Reshaping an antibody against a stress-response A/B barrel protein

A glutamine in a surface loop, flanked by helices and strands, marks this site on a stress-response A/B barrel domain-containing protein from Eubacteriales. The binder is an antibody Fv, numbered sequentially along each chain. Every structure and outcome here is a computer prediction, not a laboratory measurement.

Target sequence: MVRHIVSWNFKPELTEQQRKELAAQVVEQLNALQGQIPGLVHIQAHCPPMDSSNCDLVLYSEVSCPEDLPAYQNHPAHQAVLPLIKENFCDRRCCDF

Starting antibody: VH: QVQLVQSGAEVKKPGASVKVSCKASGYTFTSYALSWVRQAPGQGLEWMGVILNGGVTLYAQKLQGRVTMTTDTSTSTAYMELRSLRSDDTAVYYCARRKSTAFDVWGQGTTVTVSS VL: DIQMTQSPSSLSASVGDRVTITCRASEDIRDYLSWYQQKPGKAPKLLIYAADNLQTGVPSRFSGSGSGTDFTLTISSLQPEDFATYYCQQFYRGTTFGQGTKLEIK

Folding the sequences together gives this model.
């Protein structure tokens, strides 16, 4: 089991209304991957996470084995979400364990 | 306010194709995945496939090769085409919006009858 | 594929009864379980999501419980409008429905 955790911040130029709309959109698109990608065991996004956090978006995912991580990341369903994230978010941090 | 409205009933002969439409309103169409689910007379619910964001489709293995699901984002409409129809494809066909881990909104259903 | 097995397949009950329907998954699905109600000629209606969360607008007499492989839908005091077929469904890996439980008036 590989735990793949990624965090981002909103780009600073986004208005509060844009942030609210994006939060709903990005969470639903990421969570919809649950059950759809071979090797992806669990996926859950939060935008925003709890108030104690210093990031705006977190993605928690679990894949079955190390080989399944690149397979998940390269899957067309995952790739289709990336433009929304790249257009609106920055400061990507990643932790695998 | 959130609605999925489907096209009307169809009667088809074996070997034909059917294309069912599902028009969404009251929400941002591209934010949610949409699935098709069918129900044969007197039977349970059978998942057929999903259209994810960006038009990525995943089909039930049983239907692979016979089904095509598409969207038109300019009209907020999803389509399901089932080819090479057989009598056991007779069913009510539903579209359903996925919200998180459930189907929270369903279309009214489209009856497709396949008979000689 | 994850198989979902409901029990019982049909059940008769009276208005005011407490009703329990169970759903068993062939493997651990955590809490990725939803319940639907379907009346004849109508589309299914979501009742419970994520095993135990009541959908907005659904009466509080409905509740869900369970995690892993064993899940329960409970109707605490049956009403006339609750006679329907009930389906469980998982989203953990693929999408699979249970075969349904028909709840009839006694």

Both antibody chains reach that glutamine, target Gln34. The heavy chain also covers the target helix carrying Gln25, Glu28 and Gln29, while light Arg30 forms a salt bridge with target Glu62. Each candidate is compared with the baseline, the best design so far.

The first candidate changes heavy Thr101, which has no steady contact, to Asn. Modeling suggests a gain in affinity, and this becomes the baseline. Asn101 only grazes target Asn31 and Gln34, so the contacts do not explain the gain.

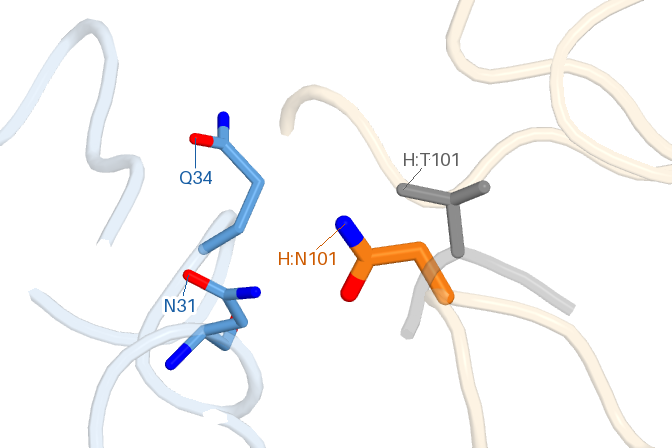
Heavy Thr101 to Asn, with the old side chain gray, the new one orange, and target Asn31 and Gln34 blue. These views use one predicted model apiece and draw its polar contacts as dashes; the description keeps to bonds found in a majority of the models.

Next come heavy Ser31 to Phe and light Tyr92 to Phe. The serine rests on target Gln25, and the tyrosine's backbone hydrogen-bonds to target Gln34. Predicted affinity increases, and both mutations are kept. Those contacts persist, and Phe92 adds packing on target Val41. Greater nonpolar contact may help, though neither mutation is tested alone.

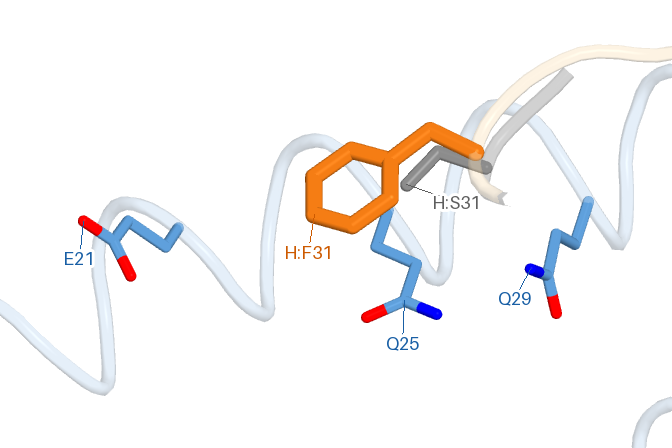
Heavy Ser31 to Phe, near target Glu21, Gln25 and Gln29.

A broader candidate combines heavy Tyr32 to Lys, heavy Arg98 to Phe, light Tyr32 to Phe and light Arg93 to Ser. On the target, heavy Tyr32 lies against Glu28, Arg98 packs on Ala32 and bonds to the Gln34 backbone, light Tyr32 contacts Gln34 and bonds to His42, and Arg93 skims Gly35. The combination is likely a large setback and is dropped. Neither phenylalanine can make its predecessor's hydrogen bond, and heavy-chain backbone bonds to target Glu28 and Gln29 also vanish. This loss of polar anchoring is a plausible cause.

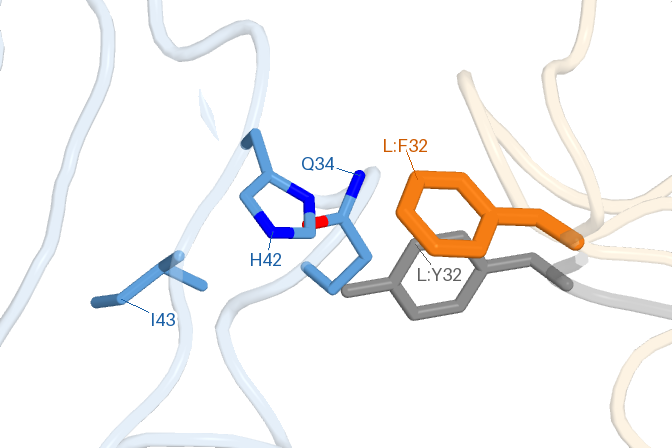
Light Tyr32 to Phe, near target Gln34, His42 and Ile43.

Heavy Thr30 to Ile is paired with light Phe92 to Arg. The old residues bond through their backbones to target Gln29 and Gln34, respectively, and Phe92 also covers target Val41. The modeled binder loses affinity, so the baseline stands. Both bonds survive, but the Val41 packing disappears. A charged side chain may suit that nonpolar spot poorly, although Ile30 could also contribute.

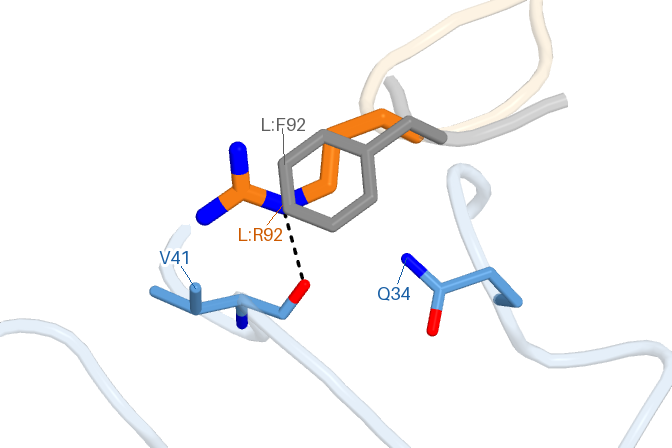
Light Phe92 to Arg, beside target Gln34 and Val41.

Light Phe91, at the fringe of target Gln34 and Gly35, changes to Leu. Predicted affinity is maintained, and the baseline stays. Leucine is equally peripheral, suggesting that the ring contributes little.

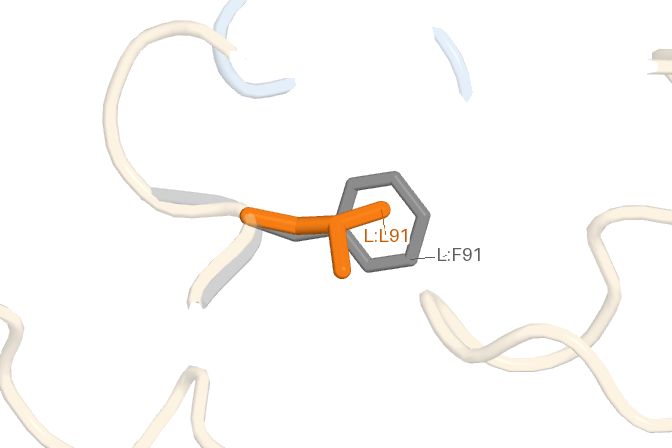
Light Phe91 to Leu, with no target residue close enough to draw.

The next candidate carries heavy Asn53 to Ala, heavy Ser100 to Gly, light Tyr32 to Val and light Phe91 to Met. On the target, Asn53 bonds to Gln29 and the Ala80 backbone, Ser100 uses its backbone to bind Glu28, Tyr32 contacts Gln34 and His42, and Phe91 brushes the loop. This is likely an improvement, and all four mutations enter the baseline.

Ala53 still packs on Gln29, Gly100 keeps the backbone bond, Met91 stays peripheral, and Val32 has no steady contact. Meanwhile, heavy Arg98 gains a bond to the target Ala32 backbone, and heavy Asn101 settles against Gln34. Smaller side chains may let their neighbors fit more closely, outweighing the lost hydrogen bonds.

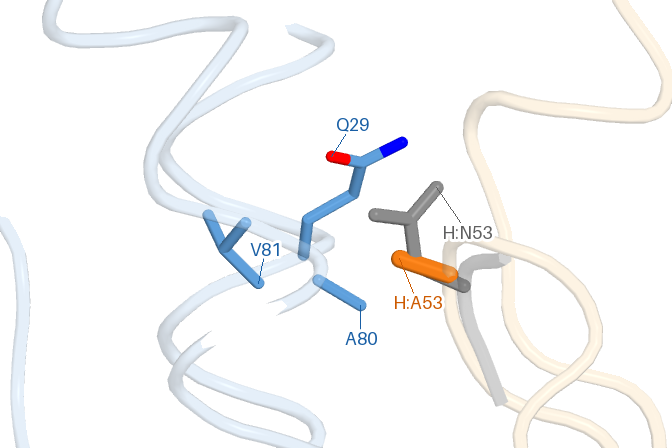
Heavy Asn53 to Ala, near target Gln29, Ala80 and Val81.

Heavy Lys99, which only grazes target Glu28, becomes Thr. The model suggests that affinity is retained, and the baseline stays. Threonine's contact is just as faint, so the lysine's charge appears dispensable despite the nearby acid.

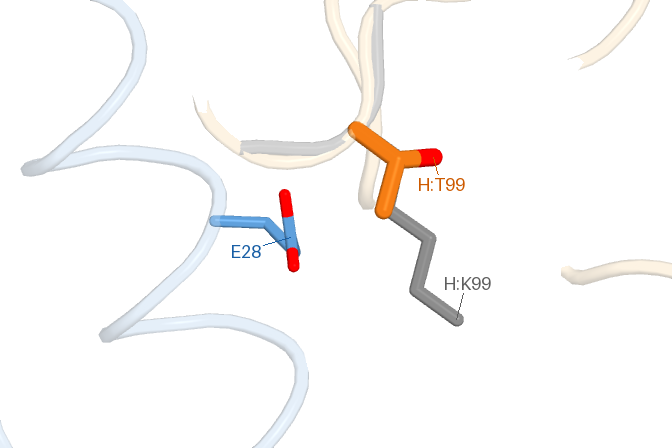
Heavy Lys99 to Thr, beside target Glu28.

Light Phe92 to Trp comes with light Gly94 to Phe. Both old residues make backbone bonds to target Gly35, and Phe92 also binds Gln34 and covers Val41 and His42. Expected affinity holds steady, and neither mutation is kept. Trp92 adds packing on Gln34 but gives up its Gly35 bond, while Phe94 retains its own. These changes may offset each other.

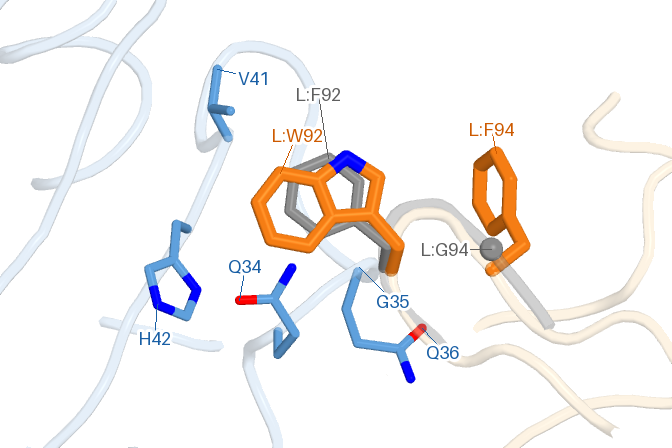
Light Phe92 to Trp and Gly94 to Phe, near target Gln34, Gly35, Gln36, Val41 and His42.

Heavy Gly54 to Asp accompanies heavy Asn101 to Lys. The glycine skims target Ala80, and the asparagine packs on target Gln34. The prediction is a severe setback, and the pair is discarded. The model cannot place this antibody reliably, so no contacts can be read. Either new charge might be costly to bury.

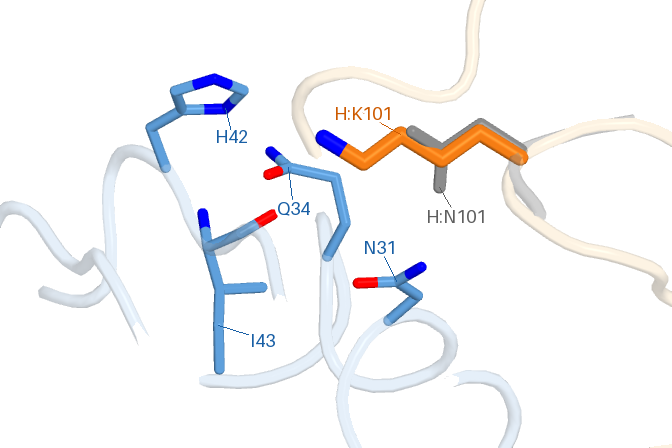
Heavy Asn101 to Lys, laid onto the baseline's pose near target Asn31, Gln34, His42 and Ile43.

Another candidate takes heavy Asn101, resting on target Gln34, to Phe. The modeled binder retains its affinity, leaving the baseline in place. The ring packs on target Asn31 and Gln34, so bulk itself seems acceptable here.

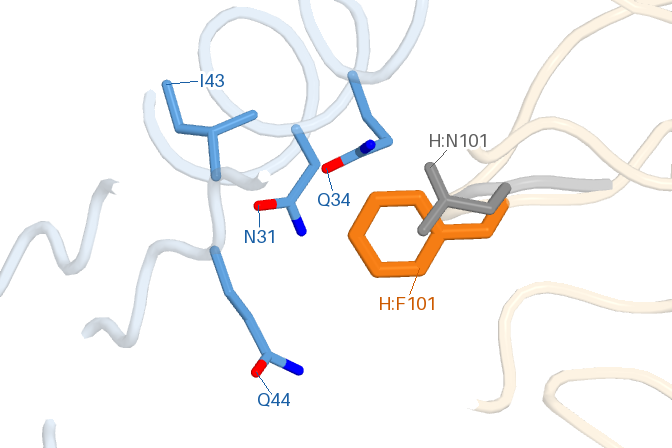
Heavy Asn101 to Phe, near target Asn31, Gln34, Ile43 and Gln44.

Light Met91, on the edge of target Gln34 and Gly35, changes to Gln. Predicted affinity is about the same, and Met stays. The new amide bonds to the Gln34 backbone, perhaps only repaying the cost of shedding water.

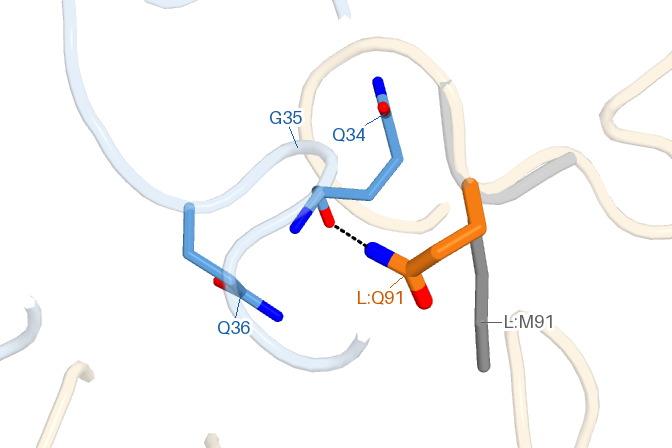
Light Met91 to Gln, near target Gln34, Gly35 and Gln36.

Heavy Lys99 to Tyr joins heavy Gly100 to Asp. The lysine brushes target Glu28, which the glycine binds through its backbone. This is likely a wash and is not kept. Tyr99 packs on Glu28, and Asp100 preserves the bond, illustrating how a backbone interaction can survive very different side chains.

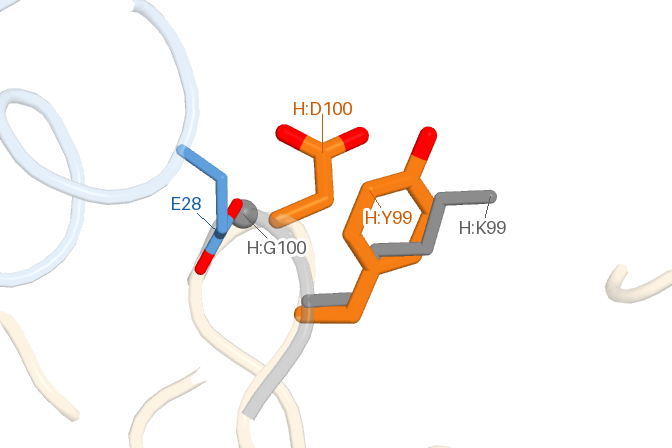
Heavy Gly100 to Asp and Lys99 to Tyr, beside target Glu28.

Heavy Tyr32 to Gly and Val50 to Ile are combined with light Met91 to Asn and Arg93 to His. Tyr32 packs on target Glu28, while the others barely reach the target's Gln34 to Gln36 loop. Modeling suggests lower affinity, and the set is dropped. Gly32 loses the packing, the other three remain marginal, and heavy Arg98 loses its bond to target Ala32. The missing ring is a reasonable but unproven suspect.

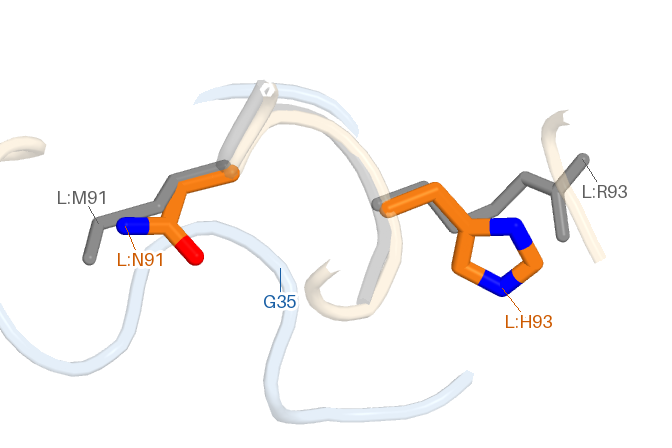
Light Met91 to Asn and Arg93 to His, near target Gly35.

Heavy Phe31 to Tyr comes with heavy Gly54 to Lys. Phe31 lies on target Gln25, and Gly54 grazes target Ala80. Computed affinity is maintained, as is the baseline. Tyr31 extends its packing to target Ala24, and Lys54 rests on Ala80. Position 54 thus appears to accept a long, positively charged side chain.

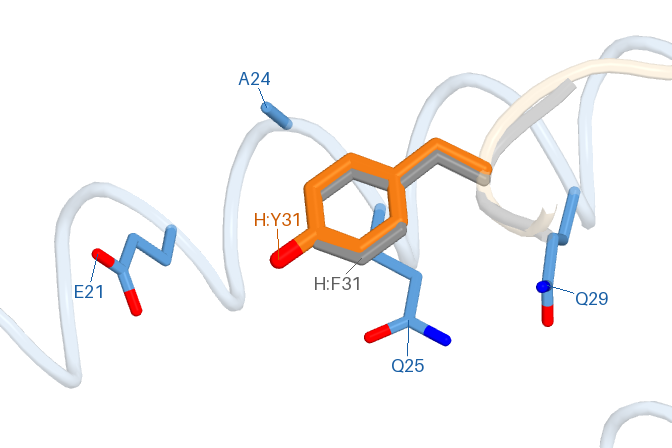
Heavy Phe31 to Tyr, near target Glu21, Ala24, Gln25 and Gln29.

Heavy Leu58 to Ile is paired with heavy Gly100 to Ser. Leu58 packs on target Gln36, and Gly100 bonds to target Glu28. The predicted effect is negligible, and neither is kept. Both contacts persist, suggesting that glycine at 100 is not essential to the earlier gain.

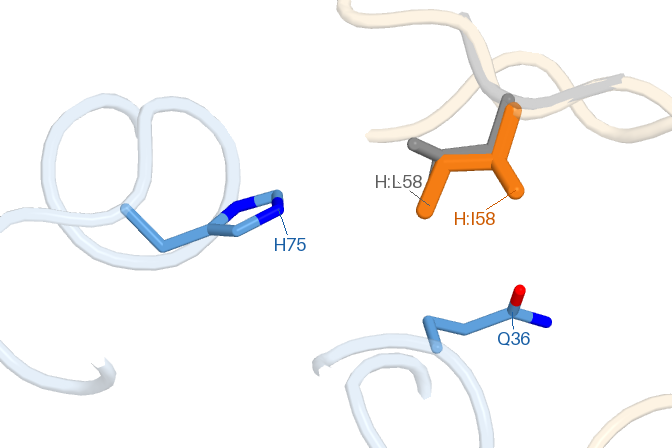
Heavy Leu58 to Ile, near target Gln36 and His75.

Light Met91, skimming target Gln34 and Gly35, reverts to Phe. The modeled binder keeps its affinity, and the baseline stands. The ring only brushes the loop, so Met91 probably contributes little to the earlier gain.

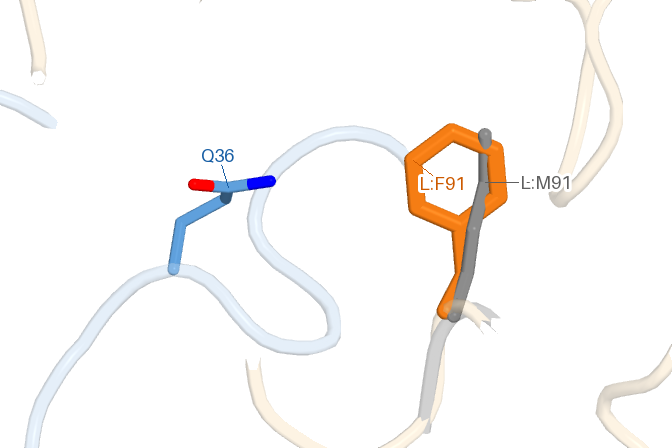
Light Met91 to Phe, near target Gln36.

The best design is therefore the sixth candidate, with heavy Phe31, Ala53, Gly100 and Asn101 and light Val32, Met91 and Phe92. It is predicted to bind far better than the starting antibody, with a confidently modeled interface.

Final antibody: VH: QVQLVQSGAEVKKPGASVKVSCKASGYTFTFYALSWVRQAPGQGLEWMGVILAGGVTLYAQKLQGRVTMTTDTSTSTAYMELRSLRSDDTAVYYCARRKGNAFDVWGQGTTVTVSS VL: DIQMTQSPSSLSASVGDRVTITCRASEDIRDVLSWYQQKPGKAPKLLIYAADNLQTGVPSRFSGSGSGTDFTLTISSLQPEDFATYYCQQMFRGTTFGQGTKLEIK

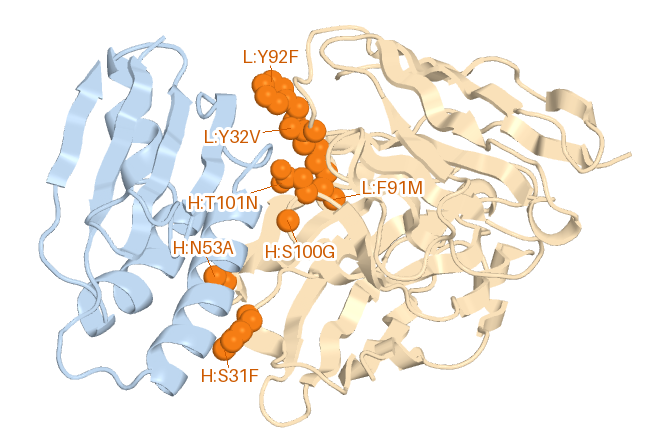
The final complex, with the target pale blue, the antibody pale orange and the changed side chains as orange spheres.

For this target, the predictions favor a binder anchored by hydrogen bonds involving backbone atoms. Heavy Arg98 binds the backbone of target Ala32 and Gln34, light positions 92 and 94 hold Gln34 and Gly35, and heavy positions 30 and 100 hold Gln29 and Glu28. Light Arg30 pairs with target Glu62, and nonpolar heavy Leu52, Val56 and Leu58 cover target Ala32, Pro76, Ala77 and Gln36, though these roles are little tested.

The favored side chains are aromatic at heavy 31 and 32, against the target helix, and at light 92, over target Val41. Small residues at heavy 53 and light 32 are favored together, and heavy 101 does better with Asn or Phe than with Thr. Heavy 99 and 100 and light 91 are permissive. The predictions caution against replacing heavy Tyr32 or Arg98, placing Arg at light 92, or combining heavy Asp54 with Lys101, although each warning rests on mutations made in groups.